Nanobody mutations against the HPr-like protein Crh

The target was the HPr-like protein Crh from Oscillospiraceae: MIRVKITDRNGLHARPAGLVTSIAQAYPGEVFLEKGHERCNAKNIFAVMALEAEYGDFVNVIACGKNSEKIEKEIEKAIQGFDEASSGERSF

The starting binder was this nanobody, numbered sequentially rather than by an antibody scheme: QVQLVESGGGLVQPRGSLRLSCAASGFTFSDAVMSWYRQAPGKEREMVSTILPLDDDTNYSDSVKGRFTISRDNAKNTVYLHMNSLKPEDTAVYYCNAYVGLLNPWGQGTQVTVSS

In silico complex, binder last:
């Protein structure tokens, strides 16, 4: 189990929710997301979005089985989804 | 339309090598979990290898670990399976598979035959 802070300013919206679900569905074991007292099956994108996790919230990622820590870490990356779409050099 | 098309199968001698390709279309490839499966005659379909999105982390079945390498090229929407040190036991139809959002497409398969 790992505890993940939502750092995406749009929260756990459709794209990161889709990434979480895709990773969870490919994993043979169970995967859950938990926010406060609410737990959902991470293999269901609608259940993931129904958590309504927002910027600054904490979500627990729980994978059960072989390589669970590896999958939990990959799901953390999906939740924190940083899109660096900018091109060119930033000024100081 | 969602499509996965495998290629690169064929007849090869033991200890030989092959590279399989799977060209994907109709979905956001870089967000997909891509996998190779295989099915030998009289056996159930089994997972061979999986590559995760974002950091391209990989997983292999014990039977192929150290001999096969999965990789992906997001610019070409293509996943590869490099197969080395091939054995007769690797003879199977190899299938490409994806998980991407609500989608779980399969390819039609490509035959790999390893014989002396």
């Amino acid at each position: 189990m790992i505890r993940v802070k939502i750092t995406d300013r749009n929260g756990l919206h459709a794209r990161p929710a889709g990434l979480v679900t895709s990773i969870a569905q490919a994993y043979p074991g169970e995967v859950f997301l938990e926010k406060g007292h609410e737990r959902c099956n991470a293999k269901n994108i609608f259940a993931v979005m129904a958590l309504e996790a927002e910027y600054g919230d904490f979500v627990n990622v729980i994978a059960c089985g072989k390589n669970s820590e590896k999958i939990e870490k990959e799901i953390e990356k999906a939740i924190q989804g940083f899109d660096e779409a900018s091109s060119g050099e930033r000024s100081f | 339309q969602v499509q996965l098309v495998e290629s690169g199968g064929g007849l090869v001698q033991p200890r030989g090598s092959l590279r399989l390709s799977c060209a994907a279309s109709g979905f956001t490839f870089s967000d997909a979990v891509m996998s190779w499966y295989r099915q030998a005659p009289g056996k159930e379909r089994e997972m061979v290898s999986t590559i995760l999105p974002l950091d391209d982390d990989t997983n292999y079945s014990d039977s192929v670990k150290g001999r096969f390498t999965i990789s992906r090229d997001n610019a070409k929407n293509t996943v590869y399976l490099h197969m080395n040190s091939l054995k007769p036991e690797d003879t199977a139809v190899y299938y490409c598979n994806a998980y991407v959002g609500l989608l779980n497409p399969w390819g039609q398969g490509t035959q790999v035959t390893v014989s002396s």

All structures and binding effects described here came from computational prediction, and none was measured.

The first candidate carried D31P in CDR1, where the aspartate formed a salt bridge with target R15 and rested against target L19. Binding-wise, the variant was predicted to be severely impaired relative to the starting design, which remained the reference (the best design so far). Proline made no consistent contact with the target, and other contacts rearranged, with binder V33 leaving target A26 and binder L102 leaving target I45. Losing the charge pair probably hurt, and proline's rigid backbone may have added to the cost.

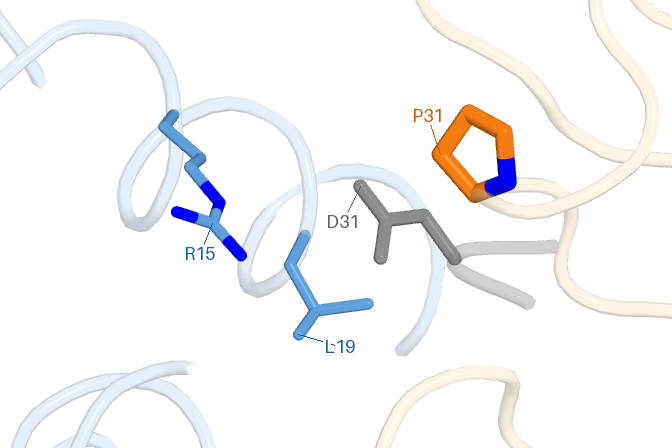
D31P is shown near target R15 and L19, with the old side chain in gray, the new one in orange and target residues in blue. Here and below, any dashes link polar atoms that lie close in one sampled model; a bond that most other predictions lack is treated as absent in the text.

The next mutation, Y99R, replaced a CDR3 tyrosine that lay against target S22, Q25 and A26. Predicted affinity was diminished versus the reference. Arginine still reached S22 and Q25, even hydrogen bonding to the latter, but neither it nor binder V33 touched target A26. The flat ring likely covered this stretch of helix better than a flexible, charged chain did.

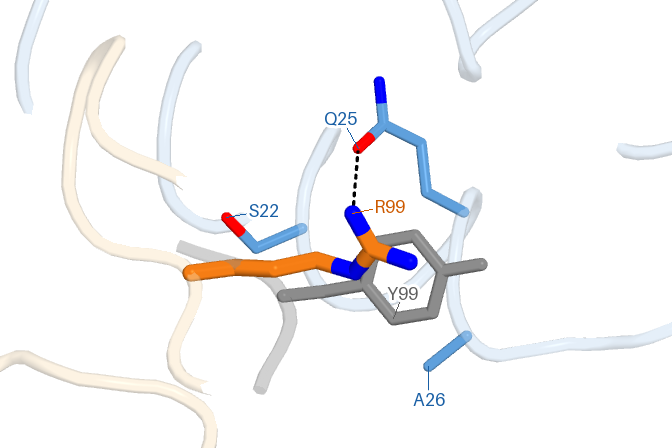
Y99R is shown with target S22, Q25 and A26.

F29V changed a CDR1 phenylalanine that had no stable contact with the target. Carrying it, the binder was expected to bind far less well than the reference. Valine made no stable contact either, while binder D31 lost its packing against target L19. The phenylalanine may have supported the loop from within, although the contacts alone did not explain so large an effect.

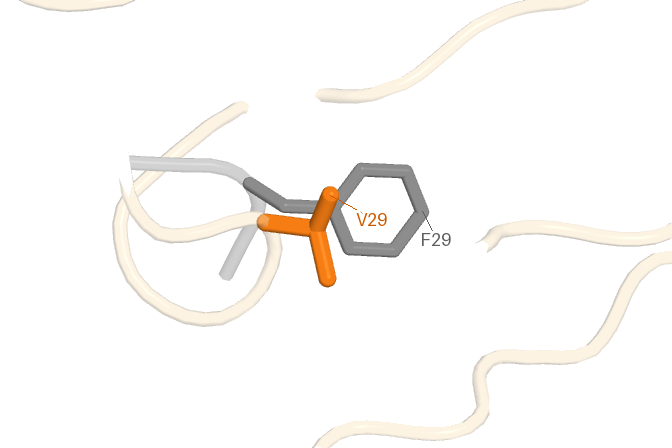
F29V is shown, with no target residue near enough to draw.

In CDR2, L52A shortened a leucine that leaned on target E74. In modelled binding, this variant was greatly impaired. It could not be placed reliably on the target, so no new contacts could be assigned. A plausible reading was that leucine filled space between the loop and the target helix that a methyl group could not.

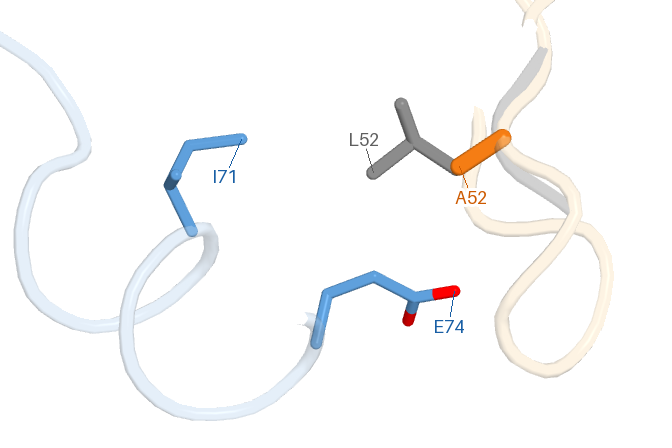
L52A is overlaid on the earlier design's pose, beside target I71 and E74.

D57S removed a CDR2 carboxylate that was paired with target K70. Computed affinity improved over the reference, and this candidate took its place. Serine packed against K70 without the salt bridge. Binder L54 gained packing and a backbone hydrogen bond with target E74, and binder D55 settled against target K77, while binder P53 left target L19. A small neutral residue may have let this acidic loop sit closer to E74, outweighing the lost charge pair.

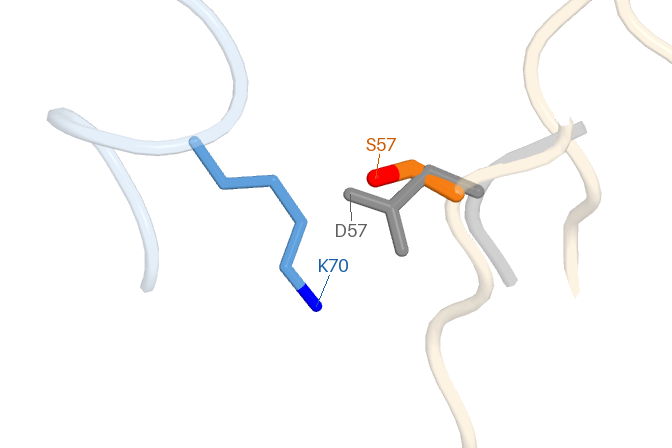
D57S is shown next to target K70.

On the D57S background, D55L replaced an aspartate that packed and formed a salt bridge with target K77, but also sat near the like charge of target E74. With this mutation the binder was predicted to bind better, and D55L/D57S became the reference. Leucine lay across target K73, E74 and K77 and made a backbone hydrogen bond to E74. Binder S57 lost its contact with target K70, and binder D62 its salt bridge with target K66. The gain probably reflected relief of charge repulsion, together with a good fit between leucine's shape and the aliphatic stems of these charged residues.

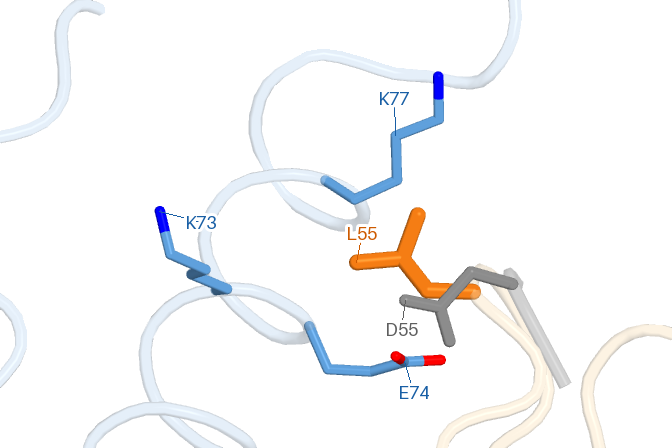
D55L is shown with target K73, E74 and K77.

L55I then exchanged that leucine, with its contacts to target K73, E74 and K77, for its isomer. Binding-wise, the variant was computed to be heavily impaired, and the leucine stayed. No dependable bound arrangement emerged. Isoleucine branches next to the backbone, which may have been incompatible with the loop's conformation, suggesting that hydrophobicity alone was not enough here.

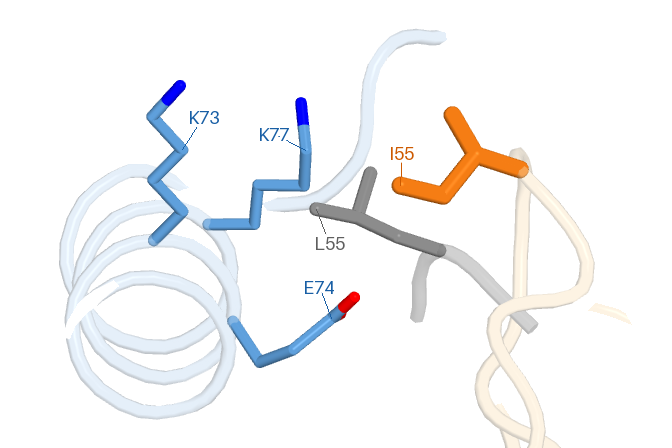
L55I is shown alongside target K73, E74 and K77.

V33L enlarged a CDR1 valine nestled against target S22, I23 and A26. Predicted affinity fell far below that of the reference. The binder's position on the target became uncertain, leaving no contacts to compare. Valine probably already filled the available room, so a longer side chain would have crowded the helix.

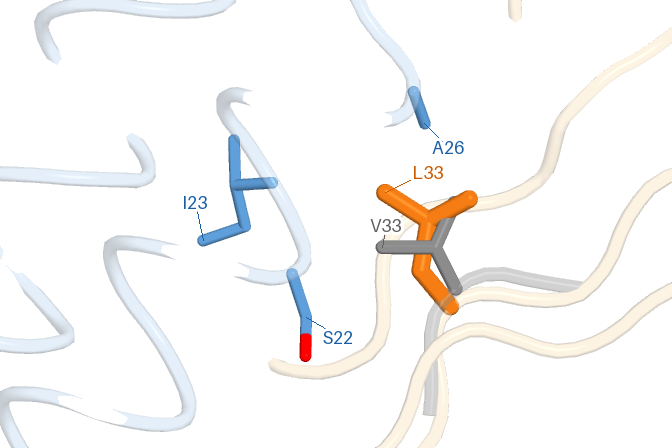
V33L is shown with target S22, I23 and A26.

D31W put a large aromatic residue in place of the aspartate that paired with target R15 and touched target L19. Carrying D31W, the binder was much weaker than the reference in predicted binding. Tryptophan packed against target R15, L19 and F82, and binder L52 picked up target I71, but the salt bridge was gone. The added surface apparently could not replace the charge pair, and the bulk may have been a burden in itself.

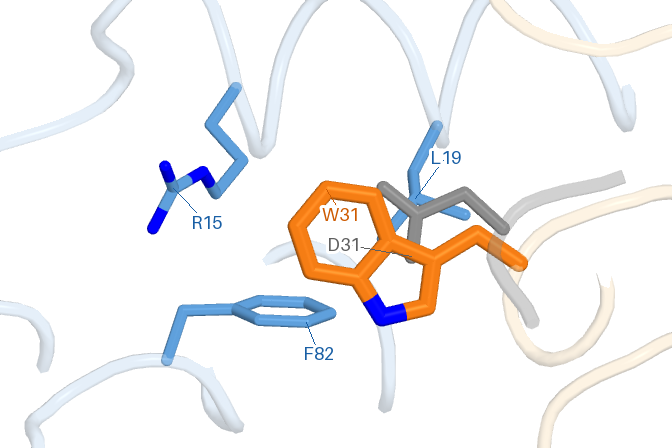
D31W is shown near target R15, L19 and F82.

L55G removed the CDR2 side chain that spanned target K73, E74 and K77. In binding terms, the variant was predicted to be severely impaired. No trustworthy complex was obtained. Glycine offered nothing to lay against the helix and likely made the loop more flexible as well.

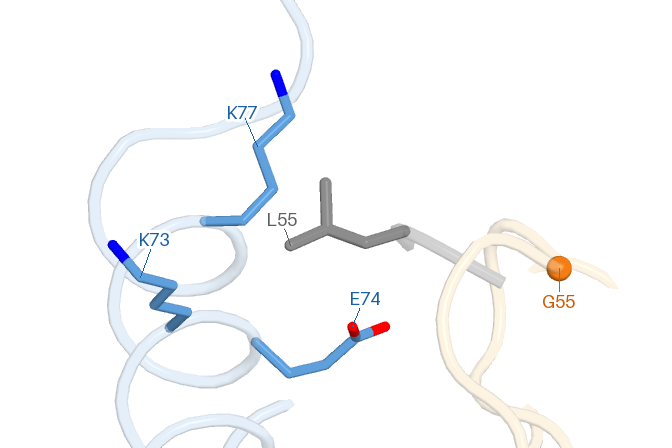
L55G is superimposed on the earlier design's pose, with target K73, E74 and K77.

P53V replaced a CDR2 proline that, in the reference, rested on target I23. Expected affinity was sharply diminished. Valine found no lasting contact, binder L54 lost its packing and hydrogen bond with target E74, and binder D31 came away from target L19. New contacts from binder L52 to target I23 and from binder S57 to target E74 did not compensate. Proline probably held the loop in a shape that positioned its neighbors.

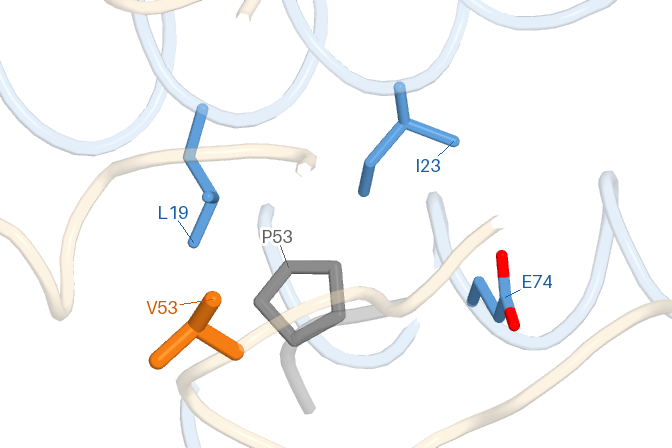
P53V is shown with target L19, I23 and E74.

D31G stripped away the CDR1 side chain that engaged target R15 and L19. With glycine there, the binder was modelled as binding less well than the reference. Glycine only grazed L19 and made no salt bridge. Binder L102 lost target I45, while binder L52 gained target I71. The missing charge was again the likely cause, and the penalty may have been milder than with proline or tryptophan because glycine added neither rigidity nor bulk.

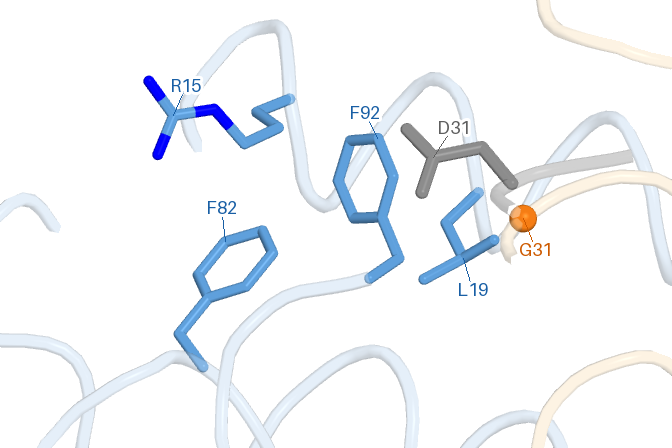
D31G is shown with target R15, L19, F82 and F92.

L54G took out a CDR2 leucine that packed against target E74, K77 and A78 and made a backbone hydrogen bond to E74. Binding-wise, the prediction was a large impairment. The binder shifted on the target, leaving glycine only in faint contact with target F82. Binder P53 lost target I23, and binder L55 lost target K73 and its hydrogen bond to E74. This leucine appeared to anchor the surrounding loop.

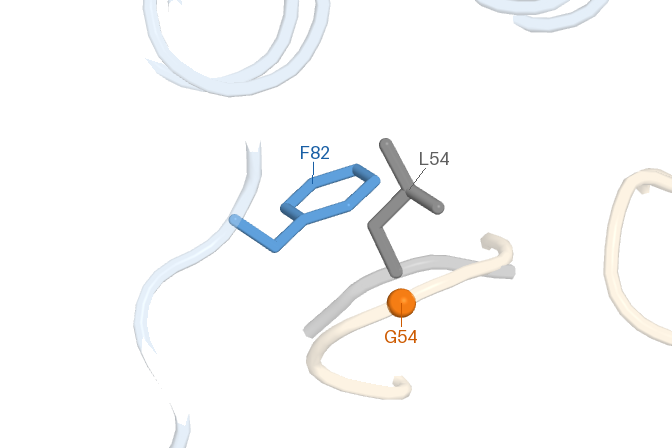
L54G is shown near target F82, with the old binder overlaid on the new pose.

D31E lengthened by one methylene the acidic side chain that met target R15 and L19. Predicted affinity was roughly retained, and the reference kept its aspartate. Glutamate preserved both the salt bridge and the packing, while binder L52 gained target I71 and binder V33 lost target S22. Taken with the other mutations here, this suggested that negative charge mattered more than exact length.

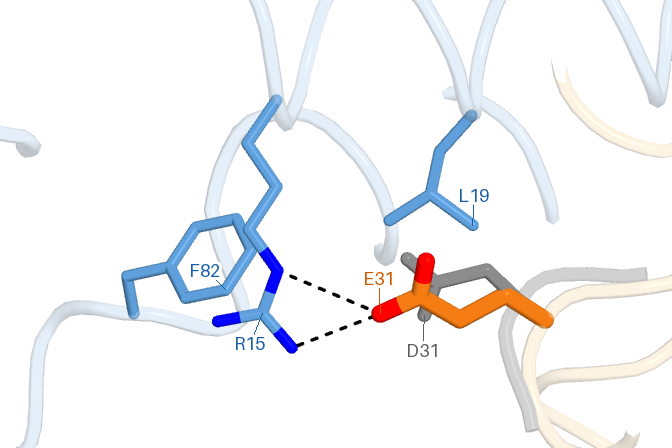
D31E is shown beside target R15, L19 and F82.

D56Y changed a CDR2 aspartate that only brushed target E74. Carrying it, the binder was improved in computed binding, and D55L/D56Y/D57S became the reference. Tyrosine had equally little contact with E74, and the only gain was packing between binder L52 and target I71. That contact had also appeared in candidates that were no better, so it did not explain the result. Removing another negative charge near E74 may have helped.

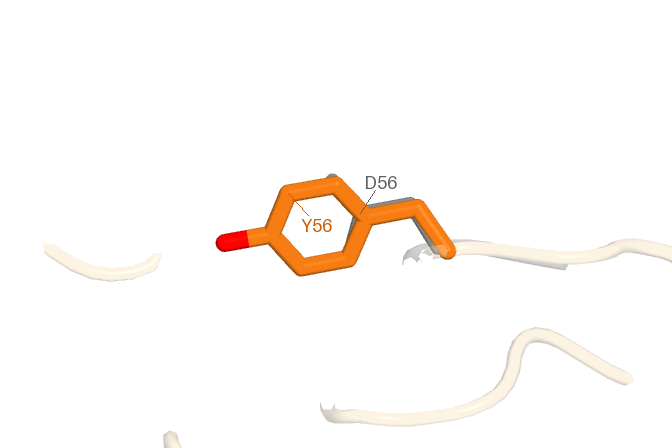
D56Y is shown, with no target residue within drawing range.

In CDR3, V100T introduced a hydroxyl group at a valine that lightly touched target S22. Modelled affinity was greatly diminished versus the new reference. Threonine skimmed target G18 and S22, and the backbone hydrogen bond from binder G101 to S22 gave way to one from binder D31. Binder L52 lost target I71, and binder L54 traded packing on target E74 for target L19. The polar group may have disturbed CDR3 enough to change how the other loops sat.

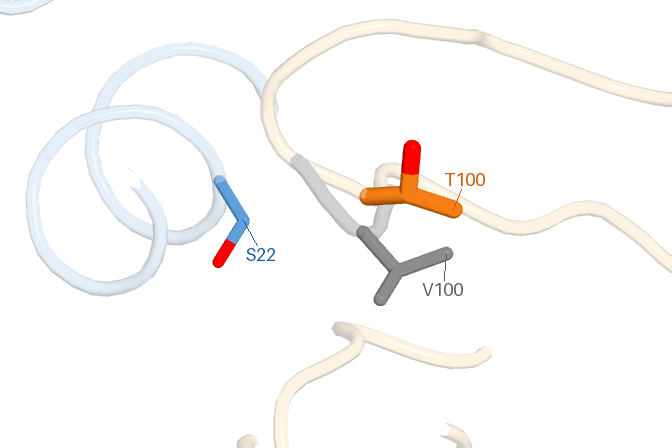
V100T is shown next to target S22.

D31W was tried again, now on the reference containing D56Y, where the aspartate still paired with target R15 and packed against target L19. With this mutation, the binder was predicted to bind far more weakly, and the reference stood. Tryptophan contacted only L19 this time. The similar result on both backgrounds supported the idea that this position needed an acid facing R15.

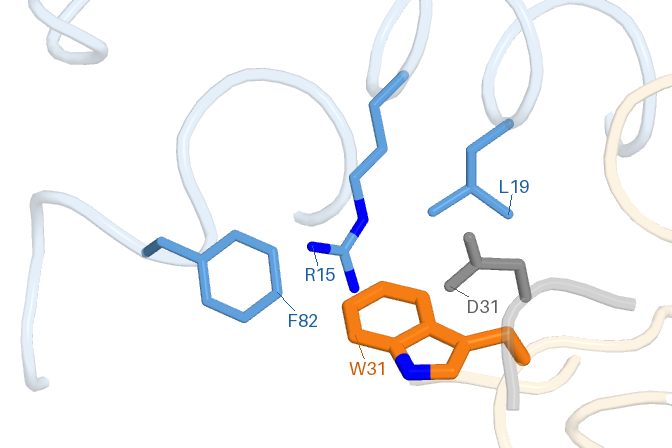
D31W is shown with target R15, L19 and F82.

The best design overall was D55L/D56Y/D57S, which had a confidently modelled interface and was predicted to bind far better than the starting nanobody. Its sequence was: QVQLVESGGGLVQPRGSLRLSCAASGFTFSDAVMSWYRQAPGKEREMVSTILPLLYSTNYSDSVKGRFTISRDNAKNTVYLHMNSLKPEDTAVYYCNAYVGLLNPWGQGTQVTVSS

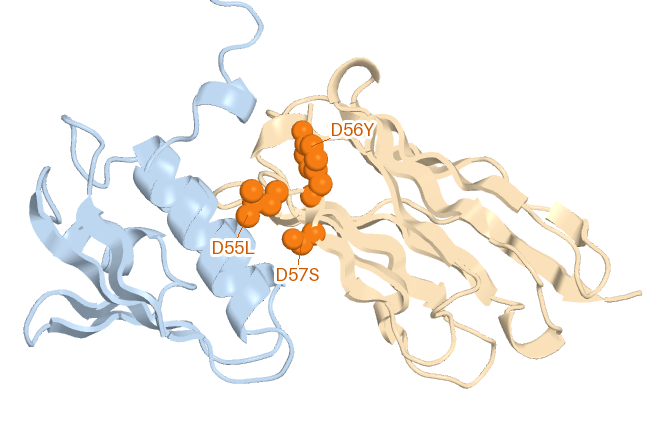
The whole final complex is shown with the target in pale blue, the binder in pale orange and the side chains that differ from the start as orange spheres.

Overall, the predictions favored a binder that covered two helical stretches of Crh. Along target R15 to A26, they favored an acid at binder position 31, either aspartate or glutamate, to pair with R15. They also preferred a compact valine at binder position 33 and a tyrosine at 99, with binder G101 making a backbone hydrogen bond to target S22.

Along target K70 to A78, they favored a less acidic CDR2 with leucines at 52, 54 and 55, which packed largely against the stems of charged target residues. Proline was preferred at binder position 53, tyrosine at 56 and serine at 57. In the final model, binder S57 again touched target K70, binder T58 made a backbone hydrogen bond to that lysine, and binder N59 hydrogen bonded to target N67. Every retained mutation removed a CDR2 aspartate, so the salt bridges to target K70 and K77 appeared expendable, unlike the one to target R15.

The changes to avoid in the binder, according to the predictions, were losing the charge at 31, enlarging 33, trimming the CDR2 leucines, placing a beta-branched residue at 53 or 55, and putting arginine at 99. Binder F29 and V100 were also best left alone, since mutating either carried a large predicted cost despite little or no direct contact with the target.